# Designing a minibinder against a DUF551 domain-containing protein

The target is a DUF551 domain-containing protein from Pseudomonadota.

Target sequence: MITTWRKEITYALKENGETWDDVIACTLSPKQWDIEFDDGYGTSCGKAFTAWTKYHVYFPAVYDGSEWVESVPRNPCDVAKEHVGGQ

Starting binder sequence: SREAAARATLLAFAKMLNDPDSGLSIEDLEAMLAYYISAAEDPNYPVFERRKARKLIRNAEEKLEEVLNQ

Backbone model:
């Protein structure tokens, strides 16, 4: 389906209880956030990026024909993280 | 194996969801959602299969909303 990084990052922020007001920096420009791509093409179609808040780092994920935004905590903490990746 | 068959089912459903010509009905989308939710919540599924299933839930919900608003 067609998406943009603005939409995908917005969803990932919401999952962490954050908003765009919390975003300190992003390697994409605002115009690049609105470039459309197919999130189900079978290979990575979205431009690579990093964005971060005080608490999280956001980045592109692709797995088995699907693309979305994943996050990890920015600072070391005592909360165990599940494995990242499909193997 | 059962795990490989389950992954193949999830992949087949994802391809149908992404194909604009698939002609998915409301019943088809509801069955896909039930499958994706079951996969996303199954601790025996590999982590990234569960993550993909959550993405597919969102896509299927969006498609269902489009169909219901026609």
């Amino acid at each position: 389906m067609i998406t943009t990084w603005r939409k995908e990052i917005t969803y990932a922020l919401k999952e962490n209880g954050e908003t765009w007001d919390d975003v300190i920096a992003c390697t994409l420009s605002p115009k690049q956030w609105d470039i459309e791509f197919d999130d189900g093409y079978g290979t990575s179609c979205g431009k690579a990026f990093t964005a971060w808040t005080k608490y999280h780092v956001y980045f592109p994920a692709v797995y088995d024909g699907s693309e979305w935004v994943e996050s990890v905590p920015r600072n070391p903490c005592d909360v165990a993280k599940e494995h990242v990746g499909g193997q | 194996s059962r795990e490989a068959a389950a992954r193949a089912t999830l992949l087949a459903f994802a391809k149908m969801l992404n194909d604009p010509d698939s002609g998915l009905s409301i019943e088809d989308l509801e069955a896909m959602l039930a499958y994706y939710i079951s996969a996303a919540e199954d601790p025996n599924y590999p982590v990234f299969e569960r993550r993909k299933a959550r993405k597919l839930i969102r896509n299927a919900e969006e498609k269902l909303e489009e169909v219901l608003n026609q």

Nothing here is measured in a lab: the structures are predictions, and each effect is judged from the computed interface.

## 1. R50L and K52R

My read on R50L with K52R is a probable loss in predicted affinity. On binder helix 3, Arg50 forms a salt bridge with target Glu82, while Lys52 pairs with target Asp64 and lies against Tyr63, Ser66 and Trp68. Leucine removes a charge and arginine enlarges one, but the variant has no reliable pose to show which matters. The starting sequence remains the working design.

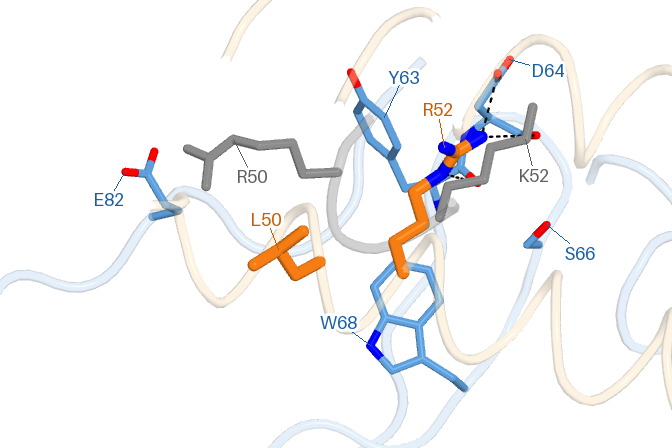
K52R and R50L, with old side chains in gray, new ones in orange, and target Tyr63, Asp64, Ser66, Trp68 and Glu82 in blue. Only one of the repeated predictions is pictured each time, with dashes for its possible hydrogen bonds; the text counts only contacts that most of the models share.

## 2. E49D and K55R

E49D with K55R seems to diminish predicted affinity. Binder Glu49 hydrogen-bonds to target Tyr63, and binder Lys55 rests on target Trp68 while bridging to Glu8 and Asp39. Both changes conserve charge, yet the binder can no longer be placed with confidence, suggesting that reach or shape matters at one or both positions. Neither is kept.

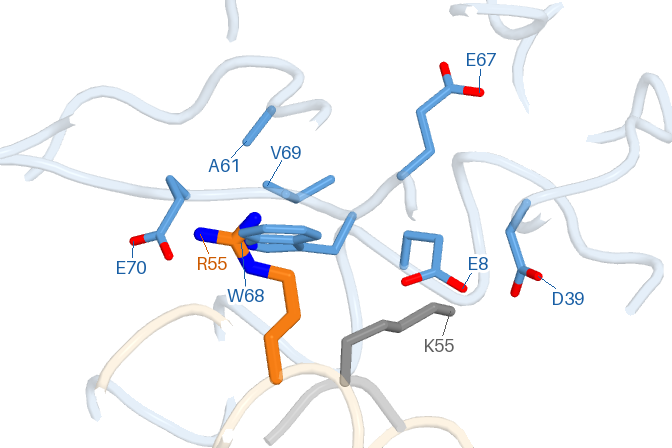
K55R laid onto the earlier pose, near target Glu8, Asp39, Glu67 and Trp68.

## 3. R7L

R7L, in binder helix 1, has a roughly neutral influence on predicted binding. Arg7 only grazes target Tyr63 and Asp64, and leucine makes no lasting contact, so there appears to be little to lose here in this design. The working design keeps arginine.

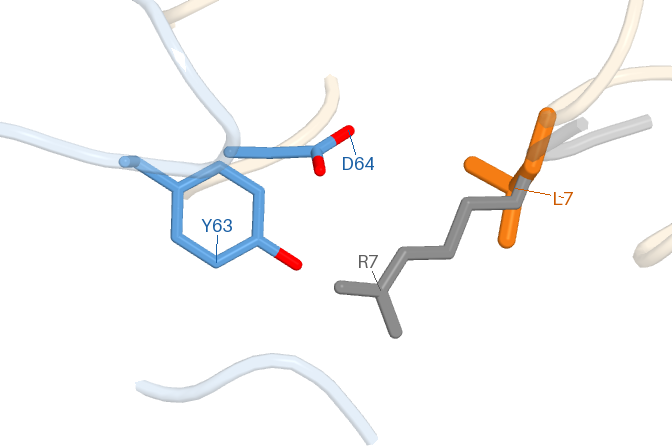
R7L beside target Tyr63 and Asp64.

## 4. R51N and K52E

For R51N with K52E, the prediction flags a possible affinity loss. Binder Arg51 and Lys52 both lean on target Trp68, pairing with Glu70 and Asp64 respectively. Removing one positive charge and reversing the other plausibly suits this acidic surface poorly, though no dependable pose emerges to confirm it. The pair is dropped.

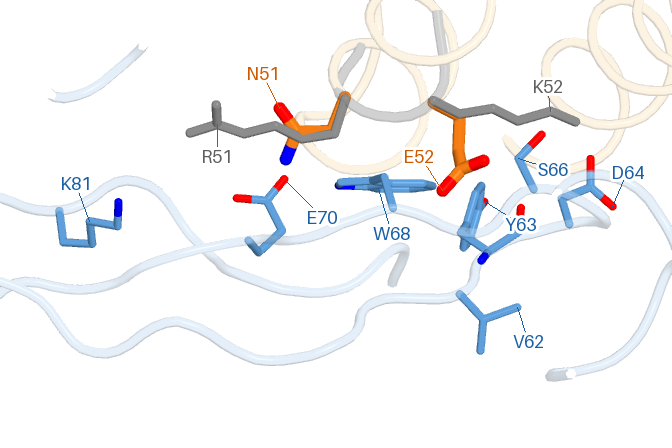
K52E and R51N laid onto the earlier pose, near target Tyr63, Asp64, Trp68 and Glu70.

## 5. E49L

I read E49L as a probable loss in computed affinity. Leucine relieves the close approach of binder Glu49 to the similarly charged target Asp64, but cannot keep the hydrogen bond to target Tyr63. Its branched shape may also fit badly; with the variant's placement uncertain, the contacts cannot settle the cause. The working design is unchanged.

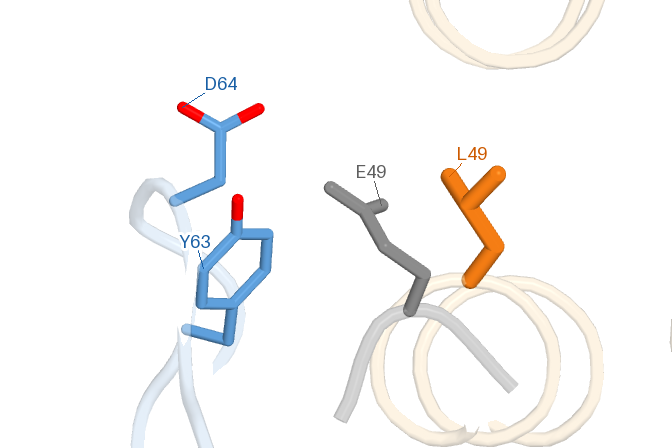
E49L beside target Tyr63 and Asp64.

## 6. E49T, R58E and N59D

Together, E49T, R58E and N59D seem to weaken predicted binding. Besides the Glu49 contact with target Tyr63, they disturb binder Arg58, which pairs with target Glu8 and rests on Tyr11, and binder Asn59, which touches target Met1 and hydrogen-bonds to Asp39. New carboxylates facing Glu8 and Asp39 would likely be repelled, but no convincing pose results and no single change can be blamed. All are discarded.

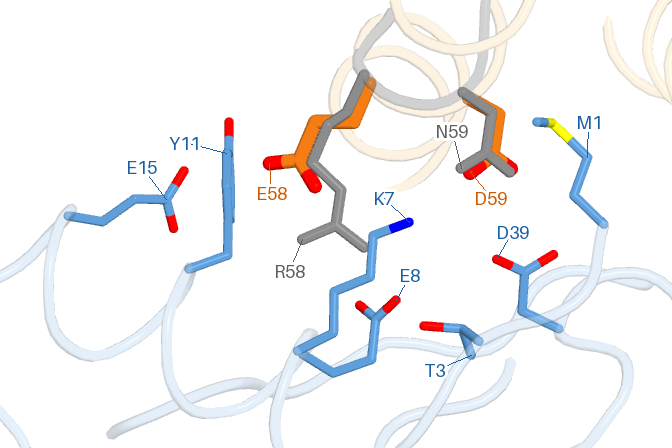
R58E and N59D laid onto the earlier pose, near target Met1, Glu8, Tyr11 and Asp39.

## 7. V47H and F48M

V47H and F48M, within the binding region of helix 3, strongly favor predicted binding. Binder His47 sits against target Glu82, as valine does. Binder Met48 keeps phenylalanine's contacts with target Tyr63, Trp68 and Gly85 but gives up Ala61 and Val84. Elsewhere, binder Asn18 leaves target Gly40, and binder Arg50 loses its salt bridge.

These thinner contacts don't explain so large a gain. Flexible methionine may settle better against the aromatic rings, or histidine may suit Glu82 better. The variant becomes the working design.

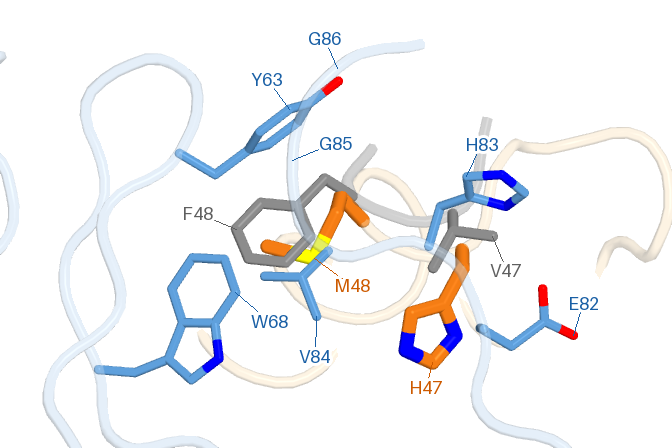
F48M and V47H among target Tyr63, Trp68, Glu82, Val84 and Gly85.

## 8. N18Y and E41Q

N18Y with E41Q is flagged for a possible large loss in predicted affinity. Asn18, on binder helix 1, hydrogen-bonds to the backbone of target Met1, whereas Glu41 on helix 2 has no stable target partner. The variant finds no trustworthy pose, so the contacts don't tell us which change is responsible. Neither goes forward.

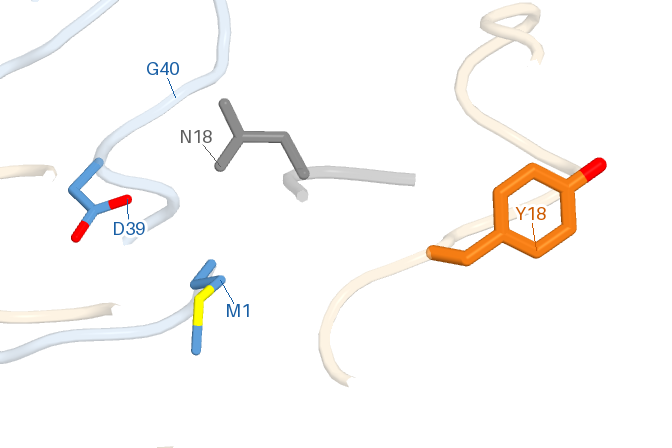
N18Y laid onto the earlier pose, near target Met1, Asp39 and Gly40.

## 9. N59F

My read on N59F is that predicted affinity probably falls sharply. Binder Asn59 tucks against target Met1 and hydrogen-bonds to Asp39. Phenylalanine adds bulk and cannot make that bond, and the binder loses any well-defined placement. I infer that this spot prefers a small hydrogen-bond donor, and Asn59 stays.

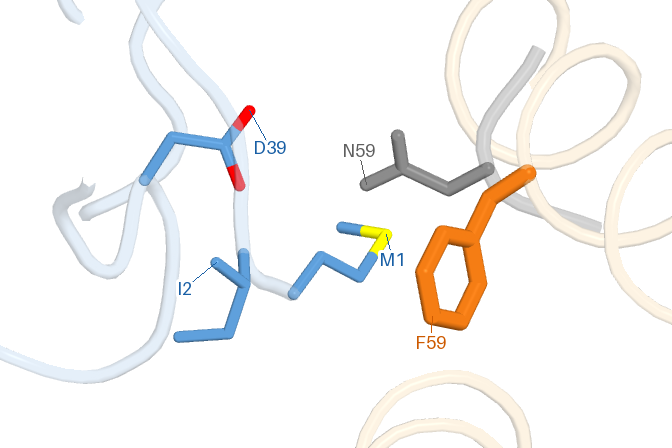
N59F beside target Met1, Ile2 and Asp39.

## 10. A12E and E49M

A12E with E49M seems to enhance predicted affinity. Binder position 12 makes no persistent contact before or after. Binder Met49 still lies on target Tyr63, without the hydrogen bond but also without a negative charge beside Asp64. Binder Asn18 gains hydrogen bonds to target Asp38 and the Gly40 backbone, while binder Lys52 loses some packing against Asp64.

An unbranched, neutral side chain may ease repulsion while fitting where leucine does not, although the background differs and A12E could contribute. Both changes join the working design.

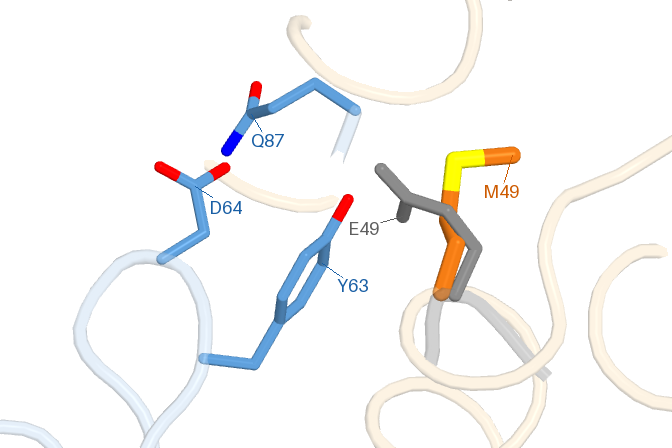
E49M beside target Tyr63, Asp64 and Gln87.

## 11. R51K

R51K, within the binding region, disfavors modelled binding. In the working design, Arg51 lies on target Trp68 and forms salt bridges with Glu15 and Glu70. Lysine keeps Trp68 and Glu70 but loses Glu15, which suggests that arginine's broad guanidinium group spans these acids better than an amine can. Arg51 is retained.

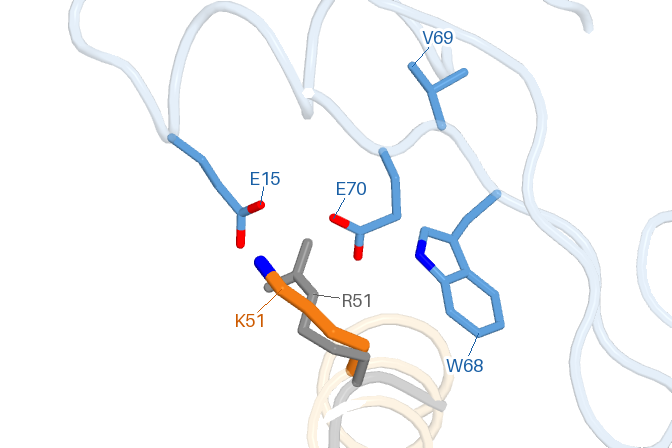
R51K among target Glu15, Trp68, Val69 and Glu70.

## 12. N18Y and K52H

For N18Y with K52H, the prediction flags a possible steep drop in affinity. The binder adopts a different pose. Its residue 18 leaves target Met1, Asp38 and Gly40 and merely brushes Thr27, while its residue 52 trades target Tyr63, Asp64, Ser66 and Trp68 for Phe59 and Pro60. Losing the polar anchors at both positions may let it move. The working design stands.

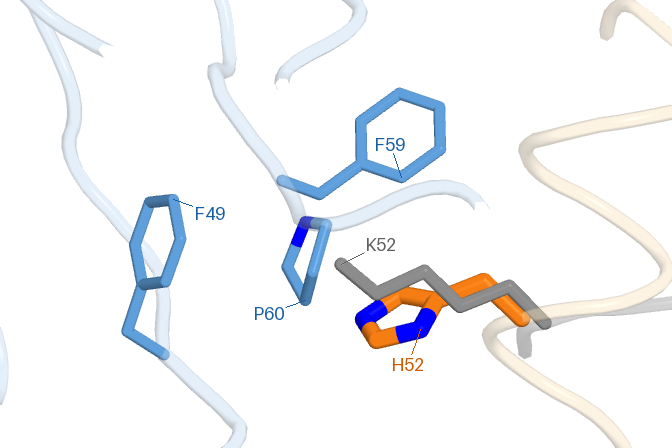
K52H with the old binder laid onto the new pose, near target Phe49, Phe59 and Pro60.

## 13. L29V, Y36L and K52H

I read L29V, Y36L and K52H together as a probable gain in predicted affinity. Binder His52 stays against target Tyr63 and Trp68, exchanging lysine's bonds to Asp64 for a hydrogen bond to Ser66. Binder Lys55 gains a hydrogen bond to the backbone of target Glu67, while binder Leu17, Asn18 and Met49 let go of target Met1, Asp38 and Tyr63 respectively.

Positions 29 and 36 on binder helix 2 make no consistent target contact, though they might alter how the helices pack. The credit cannot be divided, and all three changes are carried forward.

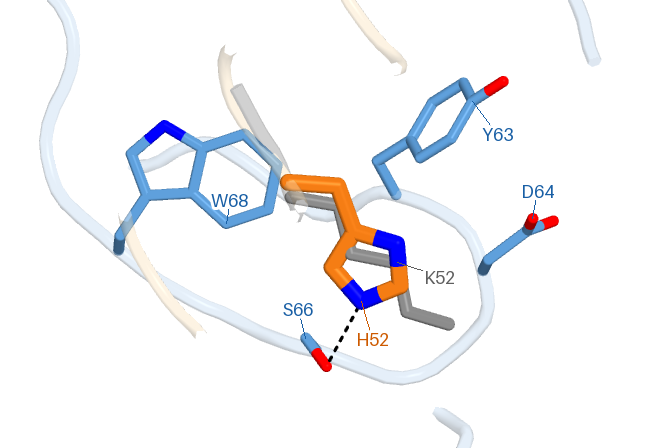
K52H among target Tyr63, Asp64, Ser66 and Trp68.

## 14. N18Y

On its own, N18Y seems to raise computed affinity. Tyrosine gives up asparagine's hydrogen bond to the target Met1 backbone, but spreads across Met1, Asp39, Gly40 and Ser66 and hydrogen-bonds to Ser66. Binder His52 now touches target Asp64, and binder Asn59 recovers its bond to target Asp39.

The wider coverage plausibly explains the gain. Since variants 8 and 12 carry the same change and fare far worse, its value apparently depends on the surrounding sequence. Tyr18 enters the working design.

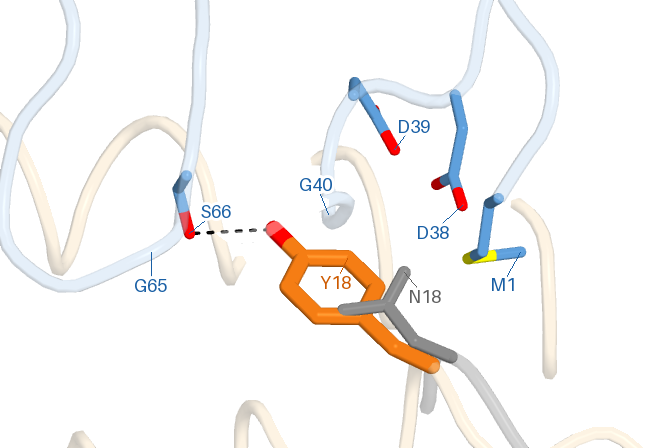
N18Y among target Met1, Asp39, Gly40 and Ser66.

## 15. R50Q and L56E

R50Q and L56E, in the binding region of helix 3, strongly disfavor predicted binding. Binder Arg50 is again paired with target Glu82 in the working design, and binder Leu56 just skims target Ser66. The variant has no credible pose. Both changes make the helix more negative, which could be costly against an acidic site, and neither is kept.

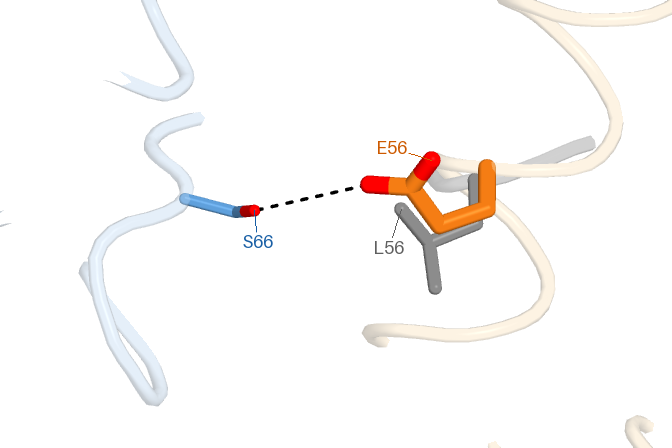
L56E beside target Ser66.

## 16. Y18S

Y18S is flagged for a possible loss in modelled affinity. Serine restores the hydrogen bond to the target Met1 backbone but lacks tyrosine's contacts with Asp39, Gly40 and Ser66. Binder Leu11 and Lys15 now touch target Tyr41, binder His52 settles against Ser66, and both Leu11 and His52 leave target Asp64. A small hydroxyl-bearing residue apparently cannot replace the ring, so Tyr18 stays.

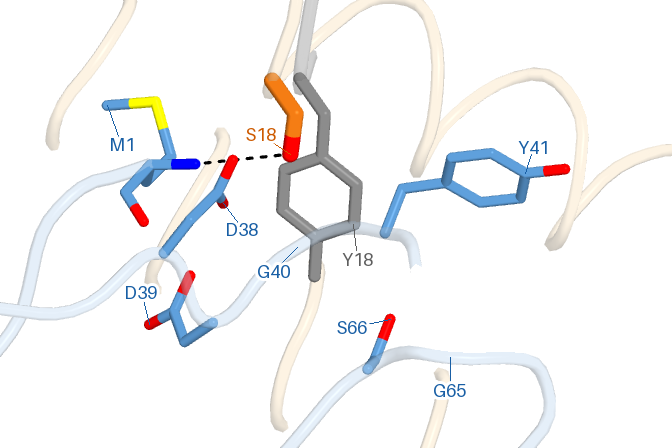
Y18S among target Met1, Asp39, Gly40, Tyr41 and Ser66.

## 17. R7Y and K55P

My read on R7Y with K55P is a probable large loss in predicted affinity. Binder Arg7, marginal at the start, now pairs with target Asp64 and hydrogen-bonds to Gln87. Binder Lys55 engages target Glu8, Asp39, Trp68 and the Glu67 backbone. Both charges disappear, and proline may also distort helix 3, but there is no reliable pose to inspect. The changes are rejected.

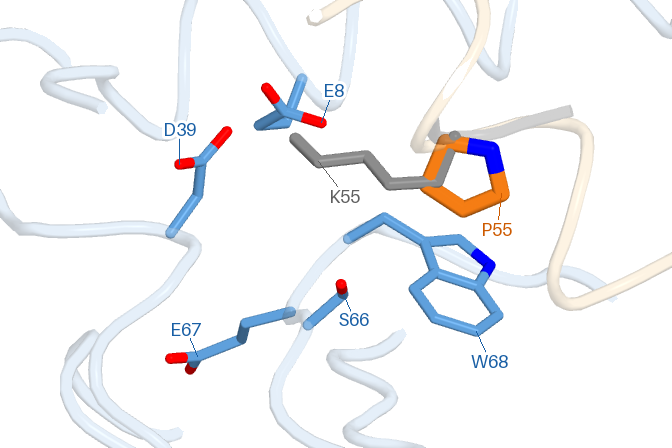
K55P laid onto the earlier pose, near target Glu8, Asp39, Glu67 and Trp68.

## The final design and what the target wants

The best design is variant 14, which carries A12E, N18Y, L29V, Y36L, V47H, F48M, E49M and K52H. Its interface is confidently modelled, and its predicted binding is far better than that of the start.

Final binder sequence: SREAAARATLLEFAKMLYDPDSGLSIEDVEAMLAYLISAAEDPNYPHMMRRHARKLIRNAEEKLEEVLNQ

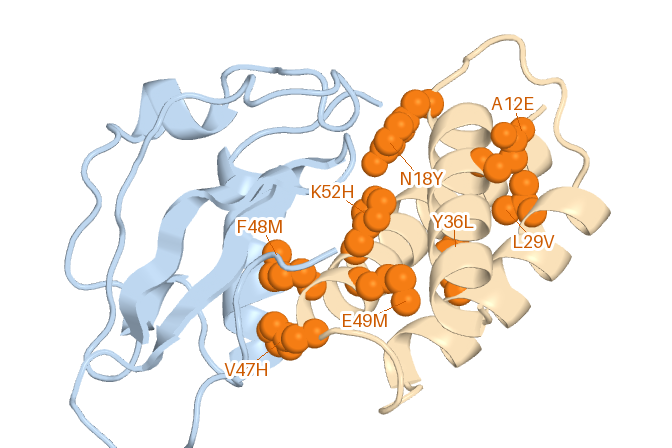
The final complex, with the target in pale blue, the binder in pale orange, and side chains that differ from the start as orange spheres.

The predictions favor a helix that presents positive side chains to the target's acids: binder Arg50 to Glu82, Arg51 to Glu15 and Glu70, Lys55 to Glu8 and Asp39, and Arg58 to Glu8. At position 51, arginine does better than lysine. Further along, the small polar binder Asn59 bonds to target Asp39, and binder Glu62 pairs with target Lys7.

Around target Tyr63 and Trp68, the favored designs place a flexible, nonpolar Met48 and a hydrogen-bonding His52, with His47 and an uncharged Met49 nearby, though each arrives alongside other changes. From binder helix 1, Arg7 and Leu11 meet target Asp64, and in this final background a tyrosine at 18 is preferred for covering the target surface around Met1, Gly40 and Ser66.

The predictions argue against a bulky aromatic at binder position 59, leucine at 49 and serine at 18. Variants that strip positive charge from helix 3, including those that add acids or a proline, also fare poorly. Even changes that conserve charge need checking, and a change that appears in a poor variant may still be favored once the sequence around it differs.